Researcher: The target is an acyl-CoA thioesterase from Alphaproteobacteria: MTLHRLEHVVSFGDCDPAGIVFYPNYYAWMDATFHGYLRTSGPGHAALCRDLGARGVGLMETGMRYRAPASDGDRIEITLDAIDWAEKSLRASFTARVGARLIFEGFETRGLFVADAEGRLRAAPVAALRALLG

The starting nanobody, numbered sequentially along its chain, is: QVQLVESGGGLVQAGDSLRLSCAASGLTFIIYEMGWFRQAPGREREFVASIDPFGITRYGTDSVKGRFAISRDNAKNTMYLQMNSLKPEDTAVYYCAAKRPSRPPGDYAYWGQGTQVTVSS

Modelled complex:
């Protein structure tokens, strides 16, 4: 069921003065997990965009519900659990754990952005992106 | 084995309309840019229209704009060219072609056999 995973050992520098992970780092790791999926199921973000003639697989919305803190020394595992495909977007769902302890549940909603004839970016149908990720 | 098969050509009068179809097989159609080209006797093959995987269209000469409309139906692996207000100068063999968007402009990898369109005055 897991589409991709990333492991990271939390360091002192990942934490805030309270000794727990500074929340933007969770977003960085969630985002890296999505891009890791693009590299294992396809040729990676840049190559996918070049092949499709697209400008990017860009964020439209993202969020996270925090369940428990992680701290220095914790081995956190972020998993991409599912992608829900719509016509012009995808919604990626993530879970993060330290052992059995749930740290966060998160998501990213992304579009496939292309330039129109006037150079303006627009969300395009995602079926071709899905086909390349096999 | 990739195959592109054109249909819908024929002999028509000036001012008439025709709809060309290109049925594709042996490729993952939705990731390809599809194009129409034409070649009149004694002339170089020329670009008519293209449609990329996202539905973005491009047209060759000004004489084609507003008269021709390219479209695709990804569920049927088929591209179309609606040709309106046909003129004798549109007489040519029309070719369907396919390329990956990453390939240079004009670098089409697969070609159909062509369908003849003849427009009498």
């Amino acid at each position: 069921m897991t589409l991709h995973r990333l492991e990271h050992v939390v360091s002192f520098g990942d934490c805030d003065p309270a000794g727990i992970v500074f929340y933007p780092n969770y977003y960085a790791w969630m985002d890296a997990t999505f891009h890791g999926y693009l590299r294992t199921s396809g040729p990676g973000h840049a190559a996918l965009c070049r092949d499709l003639g697209a400008r990017g697989v860009g964020l439209m919305e993202t969020g996270m519900r925090y369940r428990a803190p992680a701290s220095d020394g914790d081995r956190i595992e972020i998993t991409l659990d599912a992608i829900d495909w719509a016509e012009k977007s995808l919604r990626a769902s993530f879970t993060a754990r330290v052992g059995a302890r749930l740290i966060f549940e998160g998501f990213e909603t992304r579009g496939l952005f292309v330039a129109d004839a006037e150079g303006r970016l627009r969300a395009a149908p995602v079926a071709a992106l899905r086909a390349l990720l096999g | 084995q990739v195959q592109l098969v054109e249909s819908g050509g024929g002999l028509v009068q000036a001012g008439d309309s025709l709809r060309l179809s290109c049925a594709a097989s042996g490729l993952t159609f939705i990731i390809y840019e599809m194009g129409w080209f034409r070649q009149a006797p004694g002339r170089e093959r020329e670009f008519v229209a293209s449609i990329d995987p996202f539905g973005i269209t491009r047209y060759g000469t000004d004489s084609v704009k507003g008269r021709f409309a390219i479209s695709r139906d990804n569920a049927k692996n088929t591209m179309y060219l609606q040709m309106n207000s046909l003129k004798p100068e549109d007489t040519a063999v029309y070719y369907c072609a396919a390329k990956r968007p990453s390939r240079p402009p004009g670098d089409y990898a697969y070609w159909g056999q062509g369908t003849q369109v003849t427009v009498s005055s």

Modeller: Every structure and effect on binding here is a prediction model's presumably reasonable guess, not a measurement.

Researcher: The first mutant has F54Y in the nanobody's CDR2 and P101M in CDR3. What do the old residues touch, and what happens?

Modeller: The starting design has no reliable placement, so their contacts are unknown. The predicted effect is positive, and this mutant becomes the current lead. Y54 hydrogen-bonds to the backbone of target L52 and rests against target L52, L112, V114 and A124, while M101 also meets L52. Both plausibly cover a hydrophobic patch, though this pair doesn't separate their contributions.

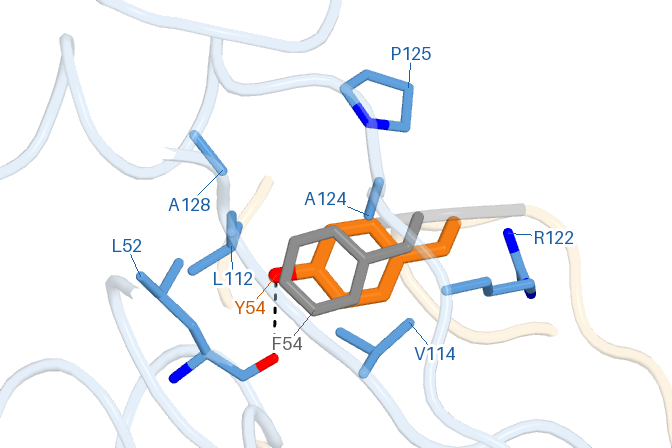
F54Y near target L52, L112, V114 and A124, with the old side chain gray, the new one orange and target residues blue. Here and below, any dashes link polar atoms that lie close in one sampled model; the discussion ignores those that don't recur across predictions.

Researcher: In CDR1, I30 lies against target A128. What does I30Y do?

Modeller: The mutant is less likely to bind, by the model, so I30 stays. No dependable complex emerges. A tyrosine ring may be too bulky to fit against that target helix.

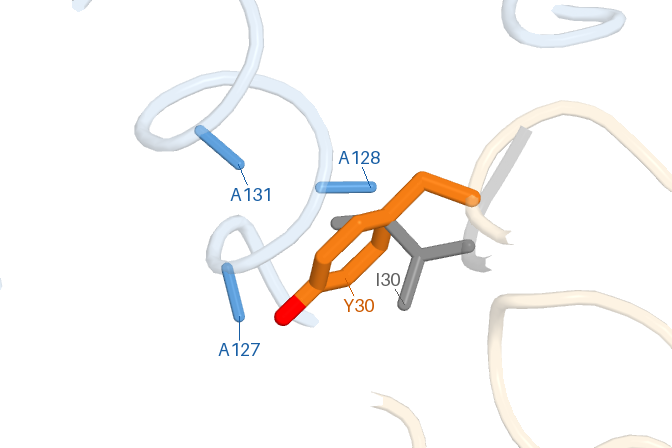
I30Y beside target A127, A128 and A131.

Researcher: What about I30V with Y54S? That changes the residue on target A128 and the tyrosine on the hydrophobic patch.

Modeller: The predicted effect is strongly negative, and neither mutation is kept. The model cannot place this nanobody with confidence. Serine probably leaves the tyrosine's space unfilled, but I can't divide the blame between the two changes.

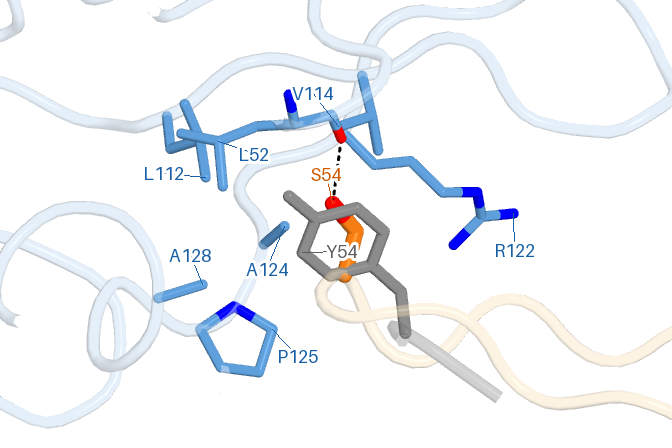
Y54S among target L52, L112, V114 and A124.

Researcher: The next mutant pairs I31V with Y54N. I31, in CDR1, touches target L132, and Y54 has its hydrogen bond and hydrophobic contacts.

Modeller: By the model, binding is much less likely, and the current lead stands. The placement is again uncertain. Asparagine can form hydrogen bonds, but presumably lacks the reach and broad surface of tyrosine. The share due to I31V is unknown.

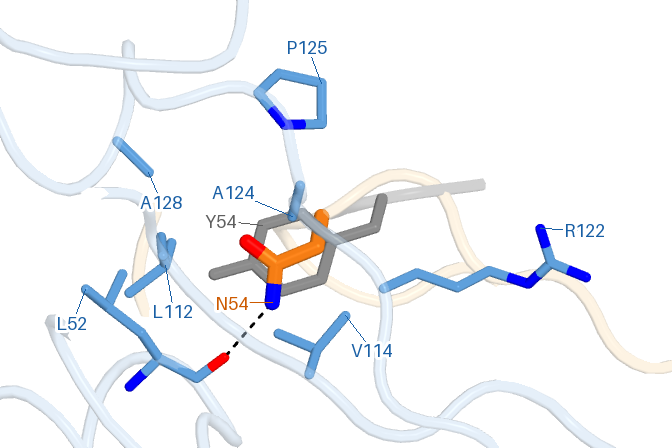
Y54N with target L52, L112, V114 and A124.

Researcher: And Y54F with R100G? Y54 bonds to the backbone of target L52, and R100 in CDR3 forms a salt bridge with target D51.

Modeller: The predicted effect is negative, so both mutations are dropped. There is no trustworthy pose to inspect. Phenylalanine lacks the hydroxyl, while glycine removes the charge and may loosen the loop. Either change could account for the result.

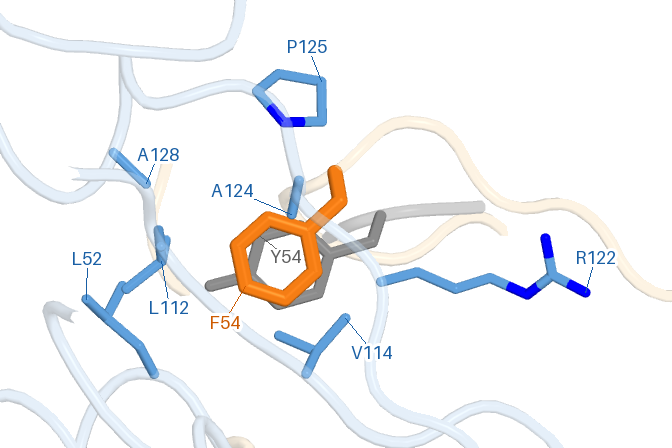
Y54F near target L52, L112, V114 and A124.

Researcher: I56 in CDR2 only grazes target A115, and M101 sits against target L52. How do I56Y and M101H fare together?

Modeller: This mutant is far less likely to bind, by the model, and is set aside. Its position on the target is unresolved. Histidine may suit a leucine neighbour less well than flexible, nonpolar methionine does, or tyrosine may crowd the edge of the site.

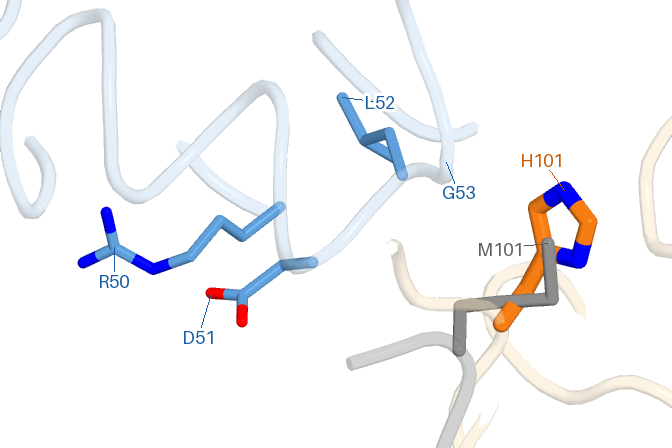
M101H beside target R50, D51, L52 and G53.

Researcher: What happens with I31G alone, at the residue touching target L132?

Modeller: It has a large negative predicted effect, so I31 stays. The model finds no convincing arrangement. Glycine offers no side chain to meet the leucine, and it may also make CDR1 too flexible.

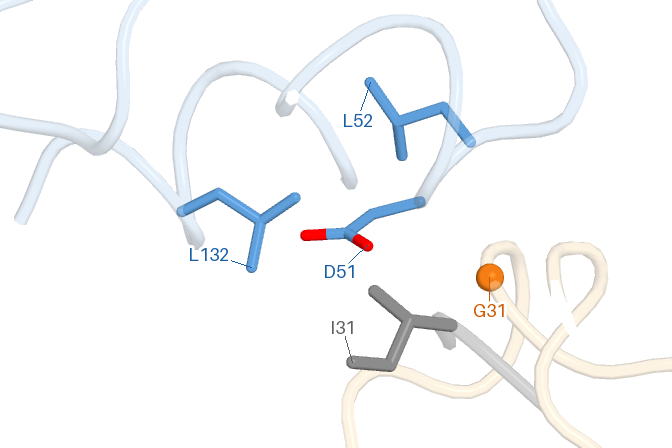
I31G near target D51, L52 and L132.

Researcher: And I56M alone, where isoleucine just brushes target A115?

Modeller: Binding becomes more likely, by the model, and I56M joins F54Y and P101M in the current lead. M56 rests on target A117. Its longer, unbranched side chain probably reaches a surface that isoleucine can only skim.

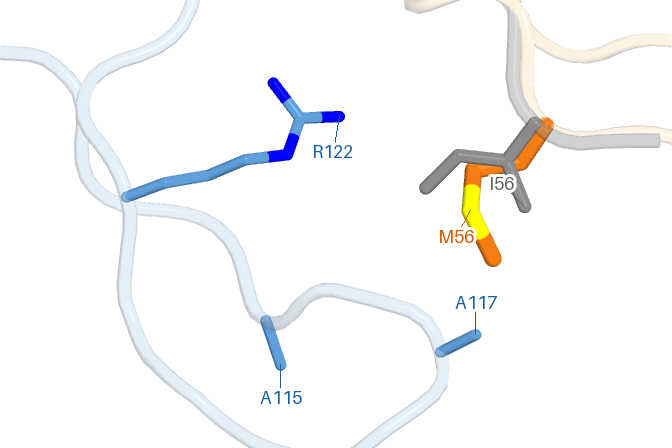
I56M beside target A115, A117 and R122.

Researcher: M101E changes the CDR3 residue lying against target L52. What is the prediction?

Modeller: The predicted effect is strongly negative, and M101 is retained. No reliable contacts can be read from the mutant. Glutamate would put a negative charge beside a leucine and near target D51, so burial of that charge and repulsion are both plausible costs.

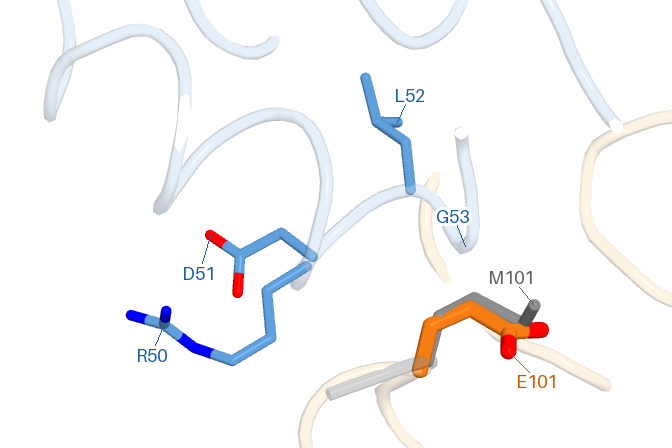
M101E with target R50, D51, L52 and G53.

Researcher: Next come I31T and D52N. In the current lead, I31 touches target A128 and L132, while the nanobody's D52 has no consistent target contact.

Modeller: The mutant is more likely to bind, by the model, and both mutations carry forward. T31 keeps the same two neighbours, and N52 still makes no steady contact. Elsewhere, M101 gains target G53, M56 loses target A117, and Y54 stops packing against target L52 while keeping the hydrogen bond. These shifts don't clearly explain the gain, and neither mutation can take sole credit.

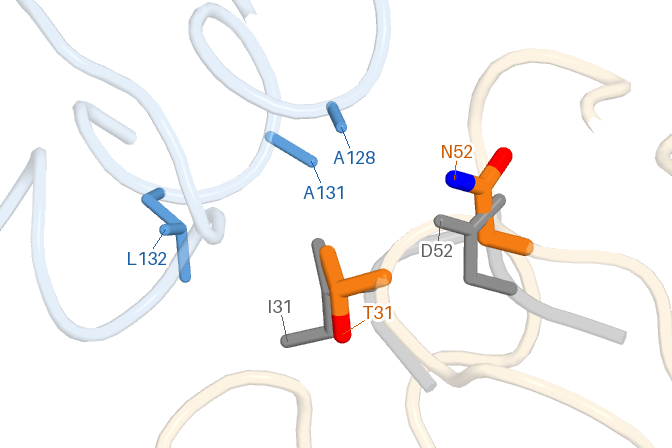
I31T and D52N, shown with target A128, A131 and L132.

Researcher: I30 now rests against target A127. What does I30V do by itself?

Modeller: Its predicted effect is positive, making this the current lead. V30 touches both A127 and A128 on the target, perhaps because a smaller side chain lets the loop settle closer to the helix. That points to Y54S as the trouble in the earlier pairing, although the surrounding sequence differs.

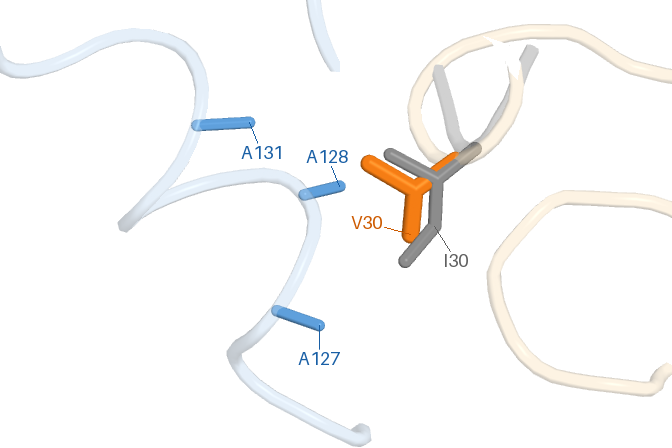
I30V beside target A127, A128 and A131.

Researcher: What about Y54S with S102G? Y54 now contacts target L112, V114, A124 and P125, besides its hydrogen bond. S102 in CDR3 makes only glancing contact with target R50 and D51.

Modeller: By the model, the pair is much less likely to bind, and the current lead is unchanged. The nanobody has no well-defined position. Both mutants containing Y54S fare badly, which suggests the missing ring matters, though glycine could also unsettle CDR3.

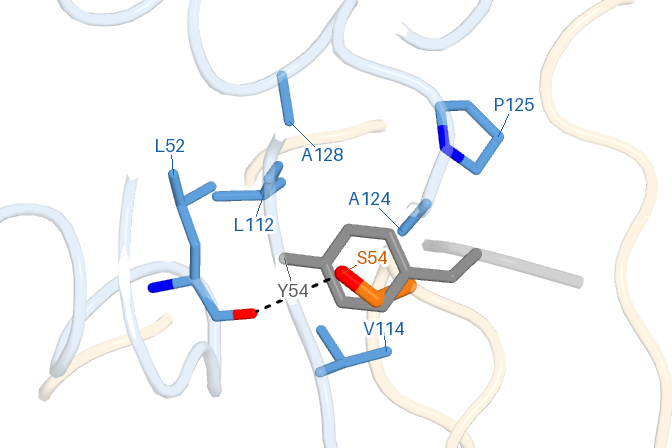
Y54S among target L52, L112, V114, A124 and P125.

Researcher: Y54I alone puts an aliphatic side chain in place of the tyrosine on that patch. How does it fare?

Modeller: The predicted effect is large and negative, so Y54 stays. The model gives no credible pose. Hydrophobicity alone seems insufficient: short, branched isoleucine probably cannot span the patch, and its side chain cannot hydrogen-bond.

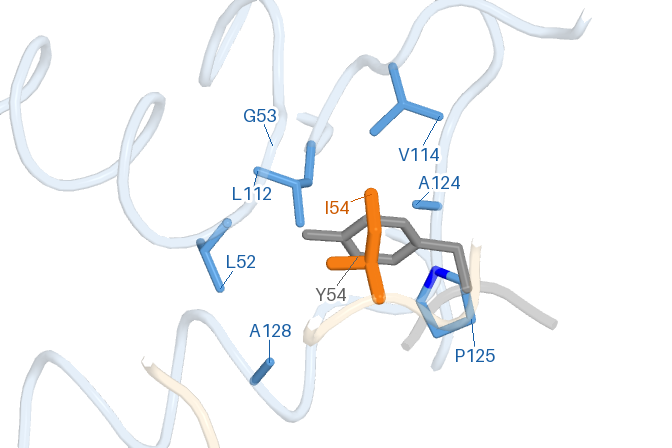
Y54I near target L52, L112, V114, A124 and P125.

Researcher: T31 meets target A128 and L132, and P53 in CDR2 lightly touches A128. What follows from T31N with P53A?

Modeller: Binding is far less likely, by the model, and neither change is adopted. The complex is too uncertain to show why. Asparagine lacks threonine's methyl group for meeting the leucine, and losing proline may relax the loop that positions Y54.

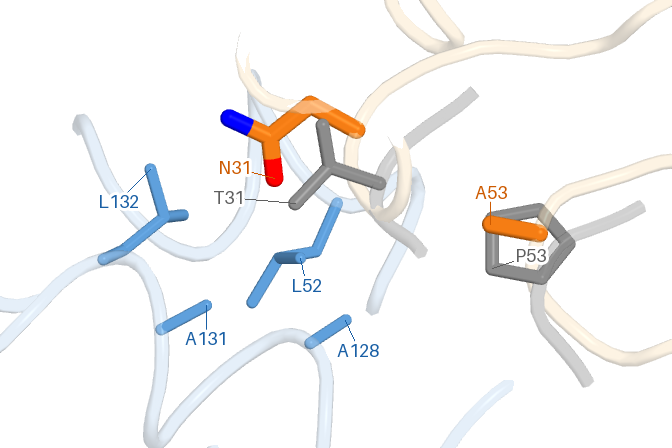
T31N and P53A with target L52, A128, A131 and L132.

Researcher: And Y54F by itself? The tyrosine bonds to the backbone of target L52 and lies against L112, V114, A124 and P125.

Modeller: The predicted effect is negative, though milder than for isoleucine, and tyrosine is kept. F54 still occupies the patch, touching target L52, L112, V114 and A124, but the hydrogen bond and the P125 contact are gone. This suggests that the ring seats the residue and the hydroxyl adds a useful anchor.

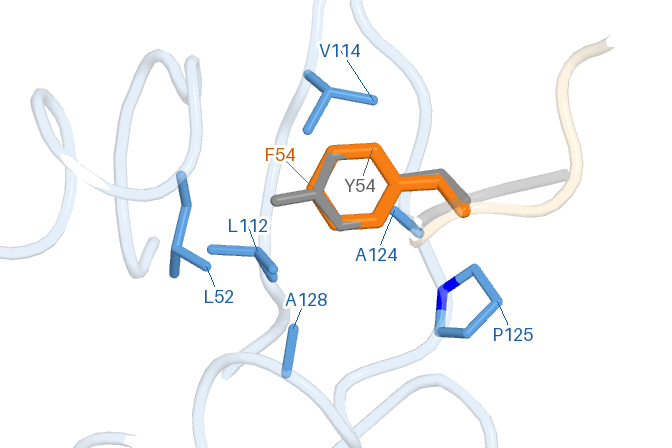
Y54F among target L52, L112, V114, A124 and P125.

Researcher: Which design is best overall?

Modeller: The one carrying I30V, I31T, D52N, F54Y, I56M and P101M. By the model, it is far more likely to bind than the starting nanobody, with moderate confidence in its interface. Its sequence is: QVQLVESGGGLVQAGDSLRLSCAASGLTFVTYEMGWFRQAPGREREFVASINPYGMTRYGTDSVKGRFAISRDNAKNTMYLQMNSLKPEDTAVYYCAAKRMSRPPGDYAYWGQGTQVTVSS

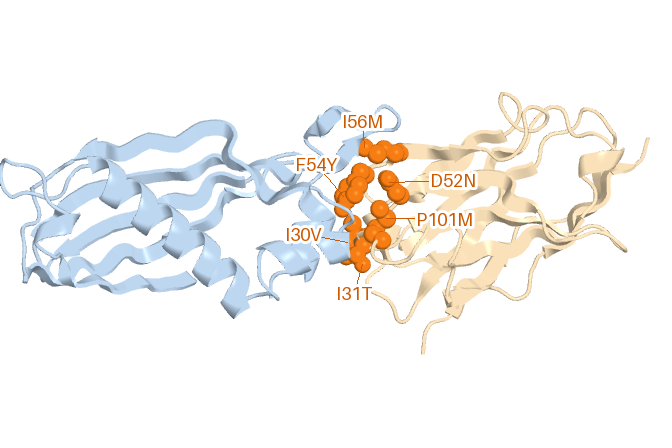
The final complex, with the target pale blue, the nanobody pale orange and side chains that differ from the start as orange spheres.

Researcher: So what does this target want from a binder?

Modeller: The predictions favor close coverage of a mostly nonpolar surface, centred on tyrosine at nanobody position 54. Its ring lies on target L112, V114, A124 and P125, and it hydrogen-bonds to the backbone of L52. Around it, they favor flexible methionines at 101, against target L52 and G53, and at 56, against target D116 in the final design. In CDR1 they favor compact, branched side chains: valine at 30 on target A127 and A128, and threonine at 31 on A128 and L132. The support for that threonine comes only in combination with the nanobody's N52.

They argue against removing the ring or hydroxyl at 54, and against glutamate at 101, tyrosine at 30 or glycine at 31. Keeping the nanobody's P53, R100 and S102 is prudent, though the evidence for each comes only from paired mutations.